# Designing a minibinder for a DinB-like domain

The site poses a mixed problem. It is a largely helical surface where greasy leucine, isoleucine, valine and phenylalanine side chains lie among positive and negative charges. A binder must cover the greasy parts and still give the charged ones suitable partners. The target is a bacterial DinB-like domain-containing protein, and the binder is a 73-residue minibinder.

The structures here are computed, and so are the outcomes: a structure prediction model judges each change in binding from its modelled interface, and nothing is measured in the lab.

Target sequence: MGAGFHVNDADRALLRQLRTLLLHLHKTLIDWQREEYELDHGTLQTTHLLQVIFNDEAFAWLRSMSGLIVRIDEALETRGQAPHKGGPYDAKGGPYEEPSIAPLVAQARELASPAAGSVYAERYHAALQELPEAVLAHRDLVTLLKLHNPPASA

Starting binder sequence: MPMDPDEQEFWELIIEYWRAYRRLQRLTGAAGFFPFRDGGDPDAAIAAARAHLRRLYDRLVDVYDRIEREEAA

Predicted structure:
């Protein structure tokens, strides 16, 4: 039952491993940002804390990692049903369905080795300097990405 | 190091929340907003997506409070 885009078994396994590592790293980084936030603002009640995590500018640098994890989930849940139709739900920008996992892996690589000078890069590297757990999660992520590095460089 | 099952559930719900948020954002064209807005939704699909997001948020609060109680004990 192959129809349009279909992620093969090896690619699905890679996406699951990537998701697991990104989830761990994401949790570690959010916990770290929360601790800094609570040092400045006091301990927050759960409902307020969640609103801050989702909406406050202090957590904005983490939203690209959150978005990548969501995109990976969407790719893992796409099955051989009515695949990749440029659906009527799409306003205008065209379909956002991906025919391969390469863009997801590229985004993960970019987040794990961010370009100098961005807010994300500065905060990511600060976290690696302060958090042994982040260093371990980072190394696992980089190791996975190196094992699946495509030979073609653009 | 495997996450505790309750922490795993919480972080899976965080991702489900952002996934539902992205769907709502695509339906409404809105950006960077809190999903609990008053004033009625113009479309049943938008209303359903917002209701789903609210249910996920409520579940997040419940799971997090459970985790916090267990750690305090």
């Amino acid at each position: 039952m192959g129809a349009g885009f279909h992620v093969n078994d090896a690619d699905r396994a890679l996406l699951r491993q990537l998701r697991t590592l990104l989830l761990h790293l994401h949790k570690t980084l959010i916990d770290w940002q929360r601790e800094e936030y609570e040092l400045d603002h006091g301990t927050l009640q759960t409902t307020h804390l969640l609103q801050v995590i989702f909406n406050d500018e202090a957590f904005a640098w983490l939203r690209s990692m959150s978005g990548l994890i969501v995109r990976i989930d969407e790719a893992l849940e796409t099955r051989g049903q009515a695949p990749h139709k440029g659906g009527p739900y799409d306003a205008k920008g065209g379909p956002y369905e991906e025919p391969s996992i390469a863009p997801l892996v590229a985004q993960a690589r970019e987040l794990a080795s961010p370009a100098a000078g961005s807010v994300y890069a500065e905060r990511y590297h600060a976290a690696l300097q302060e958090l042994p757990e982040a260093v371990l999660a980072h190394r696992d992520l980089v190791t996975l990405l190196k094992l699946h590095n495509p030979p073609a460089s653009a | 190091m495997p996450m505790d099952p309750d922490e795993q559930e919480f972080w899976e719900l965080i991702i489900e929340y952002w996934r539902a948020y992205r769907r709502l954002q695509r339906l409404t064209g809105a950006a960077g907003f809190f999903p609990f807005r008053d004033g009625g939704d113009p479309d049943a699909a938008i209303a359903a997506a917002r209701a789903h997001l609210r249910r996920l948020y409520d579940r997040l609060v419940d799971v997090y409070d459970r985790i916090e109680r267990e750690e305090a004990a």

On the target, Leu23, Ile30, Leu50, Phe54 and Val70 supply much of the greasy surface. Arg19 and Lys27 carry positive charge; Glu38, Glu74 and Glu77 carry negative charge. The binder meets them with two helices and its N-terminal loop. Each mutant below is made from the best design so far, beginning with the starting binder.

## M3T

This mutant changes Met3, in the binder's N-terminal loop, to threonine. The replacement is predicted to be damaging, so the starting binder remains the best design so far. Met3 covers the target's Leu23, His24 and Lys27, whereas Thr3 keeps no lasting contact with any of them. Threonine is smaller and less greasy, which probably leaves this patch poorly covered.

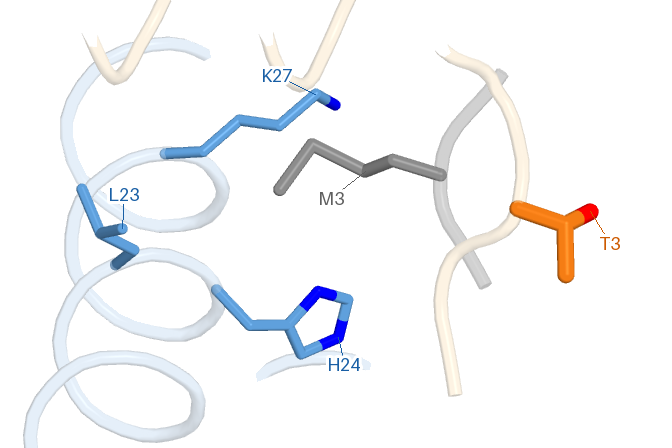
Met3 (gray) and its replacement Thr3 (orange) near the target's Leu23, His24 and Lys27 (blue). These views use one predicted model apiece and draw its polar contacts as dashes; the discussion ignores those that don't recur across predictions.

## I14F and R19L

Two replacements in the binder's first helix come together: Ile14 to phenylalanine and Arg19 to leucine. The pair is predicted to be severely damaging and is not kept. Ile14 rests against the target's Phe54, while Arg19 touches Val70 and forms a salt bridge with Glu77. The model does not place either new side chain reliably. Leucine cannot offer Glu77 a positive charge, which may contribute, but the two effects are not separated.

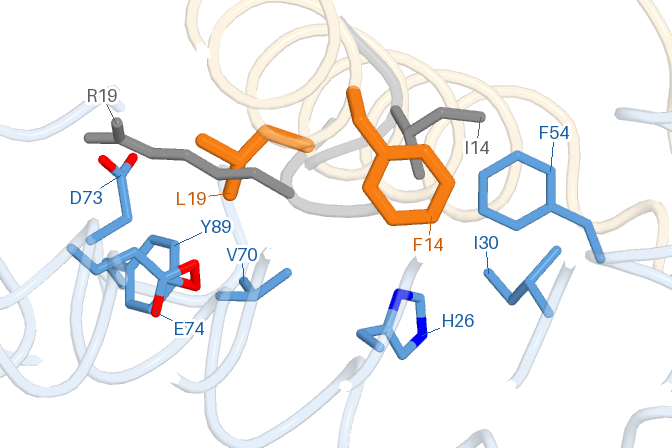
The I14F and R19L replacements, with target residues including Phe54, Val70 and Glu74.

## Y17L and F34L

Here Tyr17, in the first helix, and Phe34, in the loop between the helices, both become leucine. Together they are predicted to be damaging, and the best design so far is unchanged. Tyr17 packs against the target's Phe54; Phe34 has no lasting target contact to lose. That makes Tyr17 the likelier source of the harm, though the uncertain placement of both leucines leaves this open.

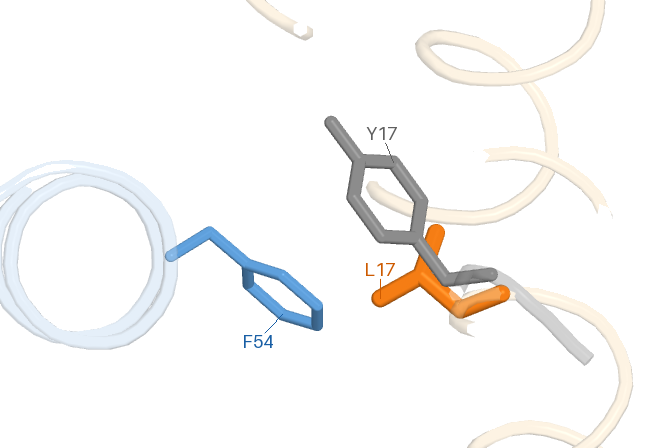
The Y17L replacement beside the target's Phe54.

## E68R

Glu68, in the binder's second helix, becomes arginine. This replacement is predicted to be advantageous, and the mutant becomes the best design so far. Glu68 only grazes the target's Arg34. Arg68 forms a salt bridge with Glu38 and hydrogen bonds to Thr46 and the backbone of Leu44. It also sits near the like-charged Arg34, a possible cost that the new partners probably outweigh.

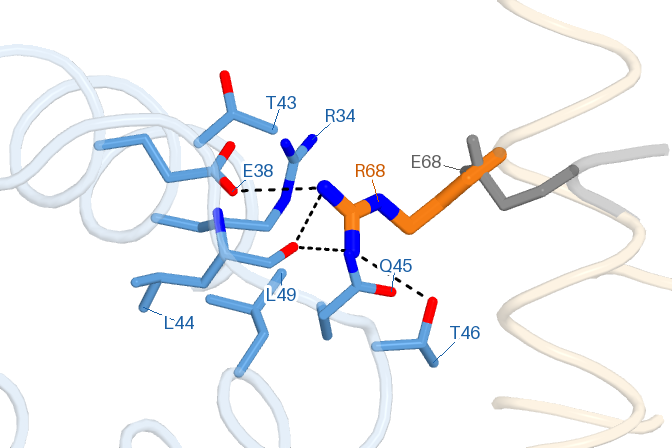
The E68R replacement among target residues including Arg34, Glu38, Leu44 and Thr46.

## I15L, Y57F and R68A

This mutant combines Ile15 to leucine in the first helix with Tyr57 to phenylalanine and Arg68 to alanine in the second. The combination is predicted to be severely damaging and is dropped. Leu15 trades the target's Leu23, Ile69 and Val70 for Asp73. Phe57 still covers Leu50, Gln51 and Phe54 but loses its hydrogen bonds to the backbone of Thr47 and Gln51. Ala68 gives up every contact Arg68 makes, including the Glu38 salt bridge. Losing that charge pair is a plausible part of the harm, but no single replacement can be blamed.

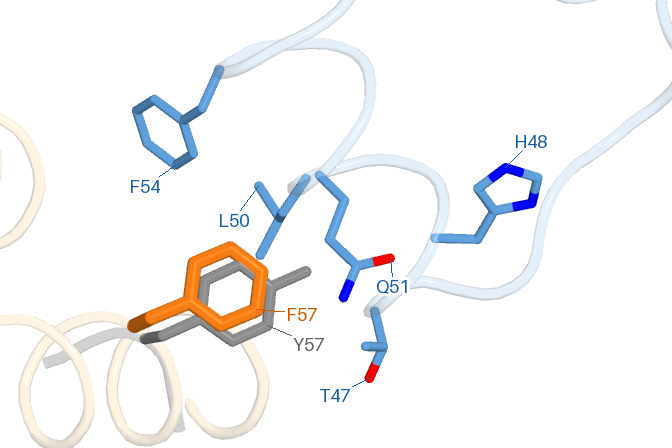
The Y57F replacement near target residues including Thr47, Leu50, Gln51 and Phe54.

## Y17L

Tyr17 again becomes leucine, this time alone and with Arg68 in place. The replacement is predicted to be damaging, so the best design so far stands. Leu17 still touches the target's Phe54, but the binder's Tyr57 loses its own contact with Phe54 and its hydrogen bond to the backbone of Gln51. An aromatic side chain probably suits aromatic Phe54 better than leucine does.

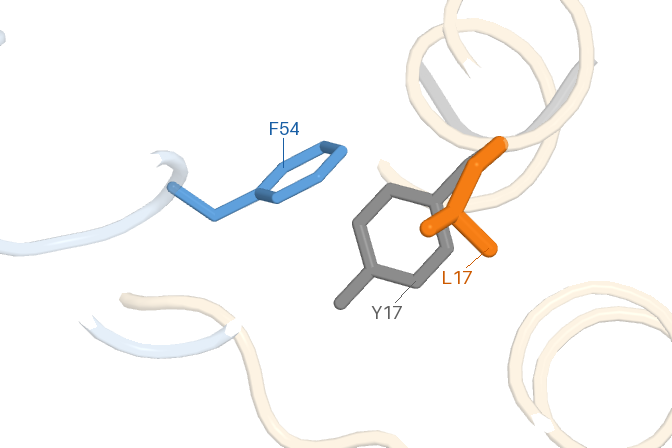
Tyr17 and its replacement Leu17 beside the target's Phe54.

## E12Q, I15M and D65E

Three replacements are made at once: Glu12 to glutamine and Ile15 to methionine in the first helix, and Asp65 to glutamate in the second. The mutant is predicted to be severely damaging and is not carried forward. Glu12 pairs with the target's Arg19, Ile15 covers Leu23, Ile69 and Val70, and Asp65 hydrogen-bonds to Thr46. None of the new side chains has a dependable modelled position, so the contacts do not show which change matters.

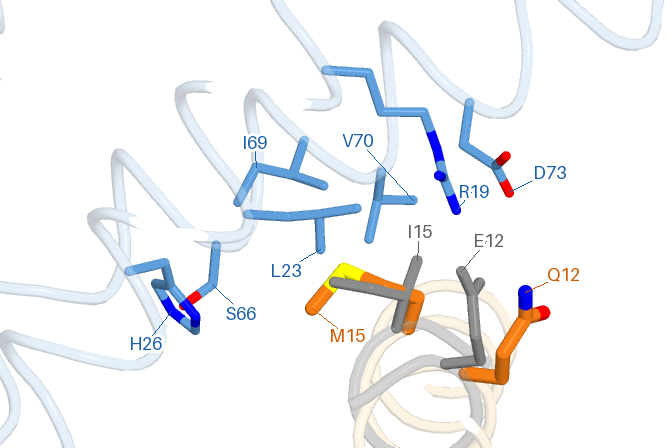
The E12Q and I15M replacements, with target residues including Arg19, Leu23, Ile69 and Val70.

## E12I, R22H and Y57R

In this mutant Glu12 becomes isoleucine and Arg22 histidine, both in the first helix, while Tyr57 in the second becomes arginine. The trio is predicted to be severely damaging, leaving the best design so far in place. Glu12 forms a salt bridge with the target's Arg19, Arg22 packs on Val70, and Tyr57 spans Thr47, Leu50, Gln51 and Phe54. The new side chains are again placed without confidence. Isoleucine can neither pair with Arg19 by charge nor hydrogen-bond to it through its side chain, which may explain part of the loss.

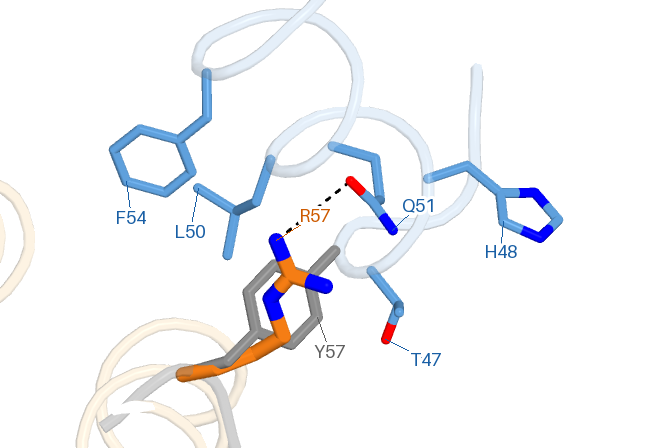
The Y57R replacement near target residues including Thr47, Leu50, Gln51 and Phe54.

## Y17W

Tyr17 becomes tryptophan in the first helix. This replacement is predicted to be tolerated, with essentially no change, and the best design so far keeps Tyr17. Both side chains pack against the target's Phe54. Tryptophan is larger but still aromatic, probably enough to preserve the contact.

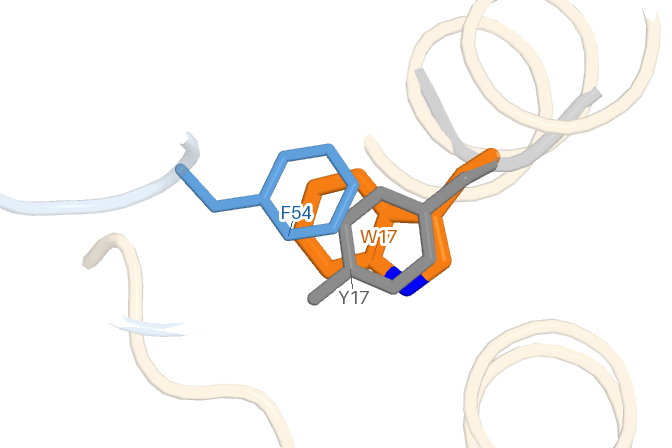
The Y17W replacement beside the target's Phe54.

## L60F

Leu60, in the second helix, becomes phenylalanine. The replacement is predicted to be damaging and is not kept. Leu60 touches the target's Phe54, whereas Phe60 shifts to Leu49 and Leu50. Around it, the binder's Phe10 loses Leu50, and Tyr57 loses both Phe54 and its hydrogen bond to the backbone of Gln51. The bulkier ring probably disturbs its neighbors.

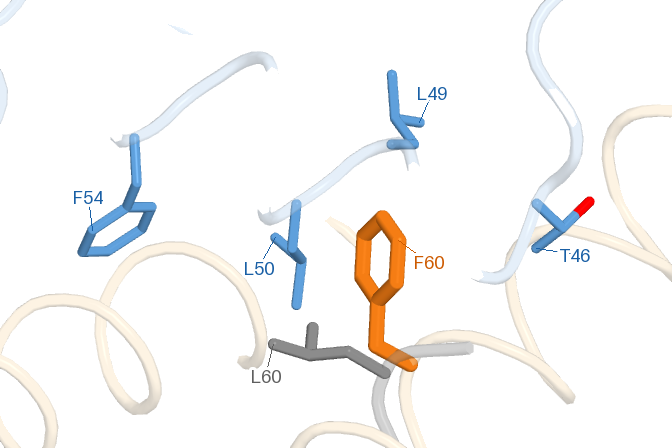
The L60F replacement with the target's Thr46, Leu49, Leu50 and Phe54.

## W11F and Y64H

Trp11, in the first helix, becomes phenylalanine, and Tyr64, in the second, becomes histidine. Together they are predicted to be strongly advantageous, and this mutant is now the best design so far. Phe11 keeps the target's Lys27 and Ile30 but gives up Leu23. His64 exchanges a hydrogen bond to Arg34 for one to Thr46, still packing on Thr46 and Leu49. Elsewhere, the binder's Glu7 gains a salt bridge with Lys27, which may help, although Tyr57 loses Phe54. The credit cannot be divided between the two replacements.

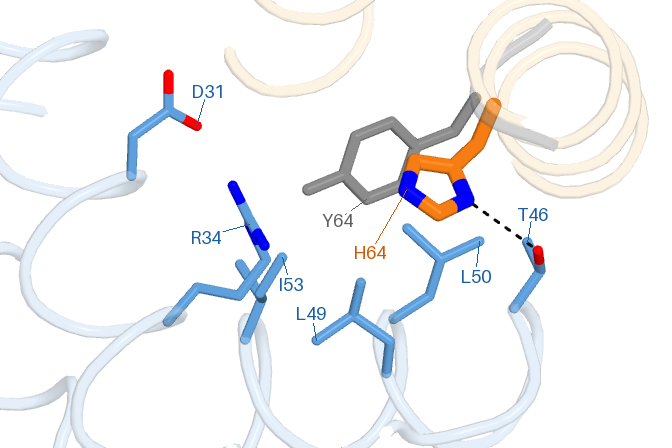
The Y64H replacement with target residues including Arg34, Thr46, Leu49 and Leu50.

## M1S, W18F and R22F

This mutant joins Met1 to serine in the N-terminal loop with Trp18 and Arg22 to phenylalanine in the first helix. The set is predicted to be advantageous and becomes the best design so far. Ser1 loses the backbone hydrogen bond that Met1 makes to the target's His24. Phe18 retains Phe54, Arg63 and Ser66, and Phe22 retains Val70. A greasy side chain plausibly suits Val70 better than a charged one, but the gain belongs to the set.

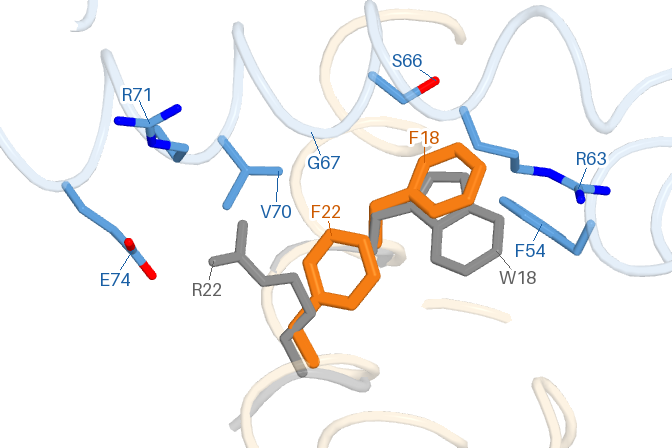
The W18F and R22F replacements with target residues including Phe54, Arg63, Ser66 and Val70.

## E12N

Glu12, in the first helix, becomes asparagine. The replacement is predicted to be tolerated, with hardly any difference, and Glu12 stays. Glu12 forms a salt bridge with the target's Arg19 and touches Leu23; Asn12 makes a hydrogen bond to Arg19 instead. That polar contact probably stands in for the lost charge.

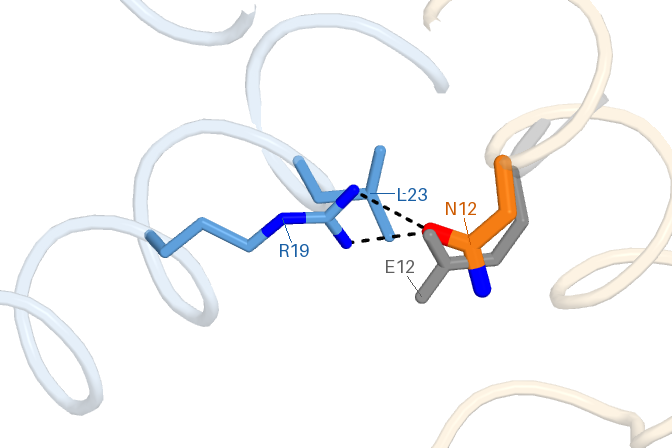
The E12N replacement with the target's Arg19 and Leu23.

## G29A

Gly29, in the loop between the helices, becomes alanine. This is predicted to be tolerated, neither helping nor hurting noticeably, and the best design so far is unchanged. Neither residue has a lasting target contact, so a small added side chain probably matters little here.

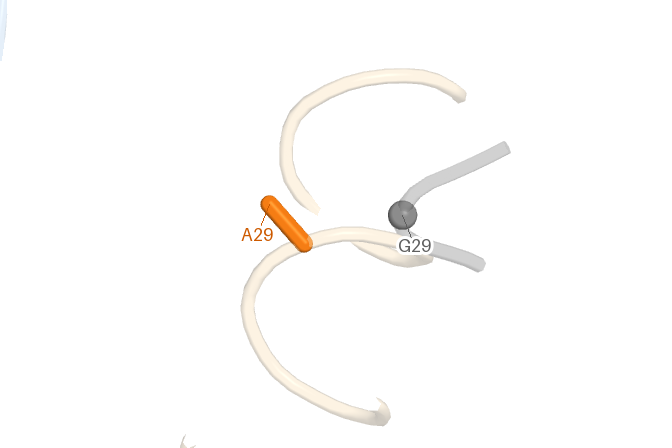
The G29A replacement in the binder's loop, with no target residue close enough to be drawn.

## F10Y and I15V

Phe10 becomes tyrosine and Ile15 becomes valine, both in the first helix. The pair is predicted to be severely damaging and is rejected. Yet position 10 still packs on the target's Leu50, and position 15 on Ile69. The listed contacts therefore do not explain the drop; tyrosine's added polarity beside greasy Leu50 is only one possible cause.

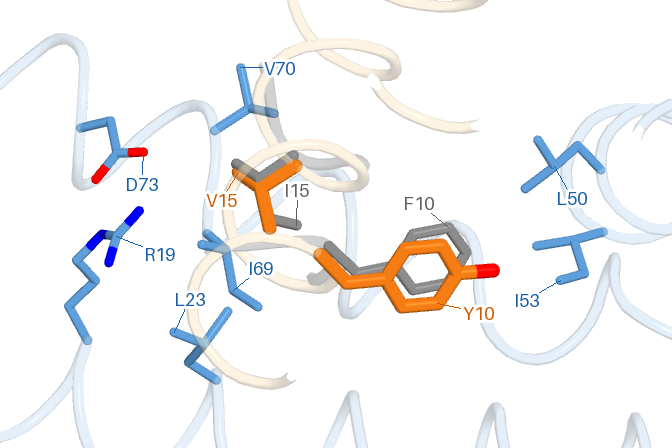
The F10Y and I15V replacements with target residues including Leu50 and Ile69.

## Y57L and D58E

Tyr57 becomes leucine and its neighbor Asp58 glutamate, both in the second helix. Together they are predicted to be tolerated, with no real change, so neither is adopted. Leu57 loses the hydrogen bond to the backbone of the target's Thr47 but still packs on Leu50, which may be enough. Position 58 has no lasting target contact before or after.

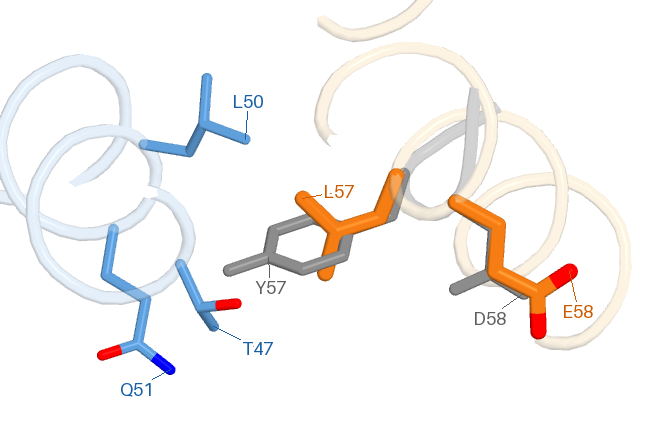
The Y57L and D58E replacements with the target's Thr47, Leu50 and Gln51.

## The best design overall

The best design overall is the mutant that adds M1S, W18F and R22F to the earlier E68R, W11F and Y64H. It is predicted to be strongly advantageous over the starting binder, and its modelled interface is confident.

Final binder sequence: SPMDPDEQEFFELIIEYFRAYFRLQRLTGAAGFFPFRDGGDPDAAIAAARAHLRRLYDRLVDVHDRIRREEAA

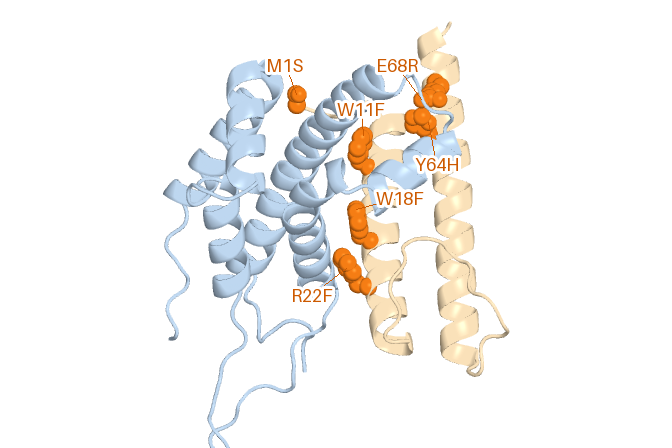
The whole final complex, with the target in pale blue, the binder in pale orange and the side chains that differ from the start as orange spheres.

## What this target wants from a binder

The predictions favor greasy side chains in the middle of the interface and well-matched charges around it. Against the target's Phe54, position 17 wants an aromatic: tyrosine and tryptophan serve equally, while leucine is worse. Position 60 wants leucine, not bulkier phenylalanine. Position 3 wants methionine over threonine, to cover Leu23, His24 and Lys27.

At the charged edges, Arg68 answers Glu38 and is favored over glutamate. Arg19 faces Glu74 and Glu77, and is best kept, although its loss is tested only alongside another change. Position 12 needs a polar partner for Arg19, and asparagine does as well as glutamate.

Some lessons stay tentative. Phenylalanine at 11, 18 and 22 and histidine at 64 appear only in favorable combinations. Every mutant that changes Ile15 fares much worse, always with other changes present, so isoleucine is the cautious choice. Position 57 looks more forgiving, since leucine is tolerated there alongside D58E. The main things to avoid are shrinking greasy contacts, crowding position 60 and removing charges that already have partners.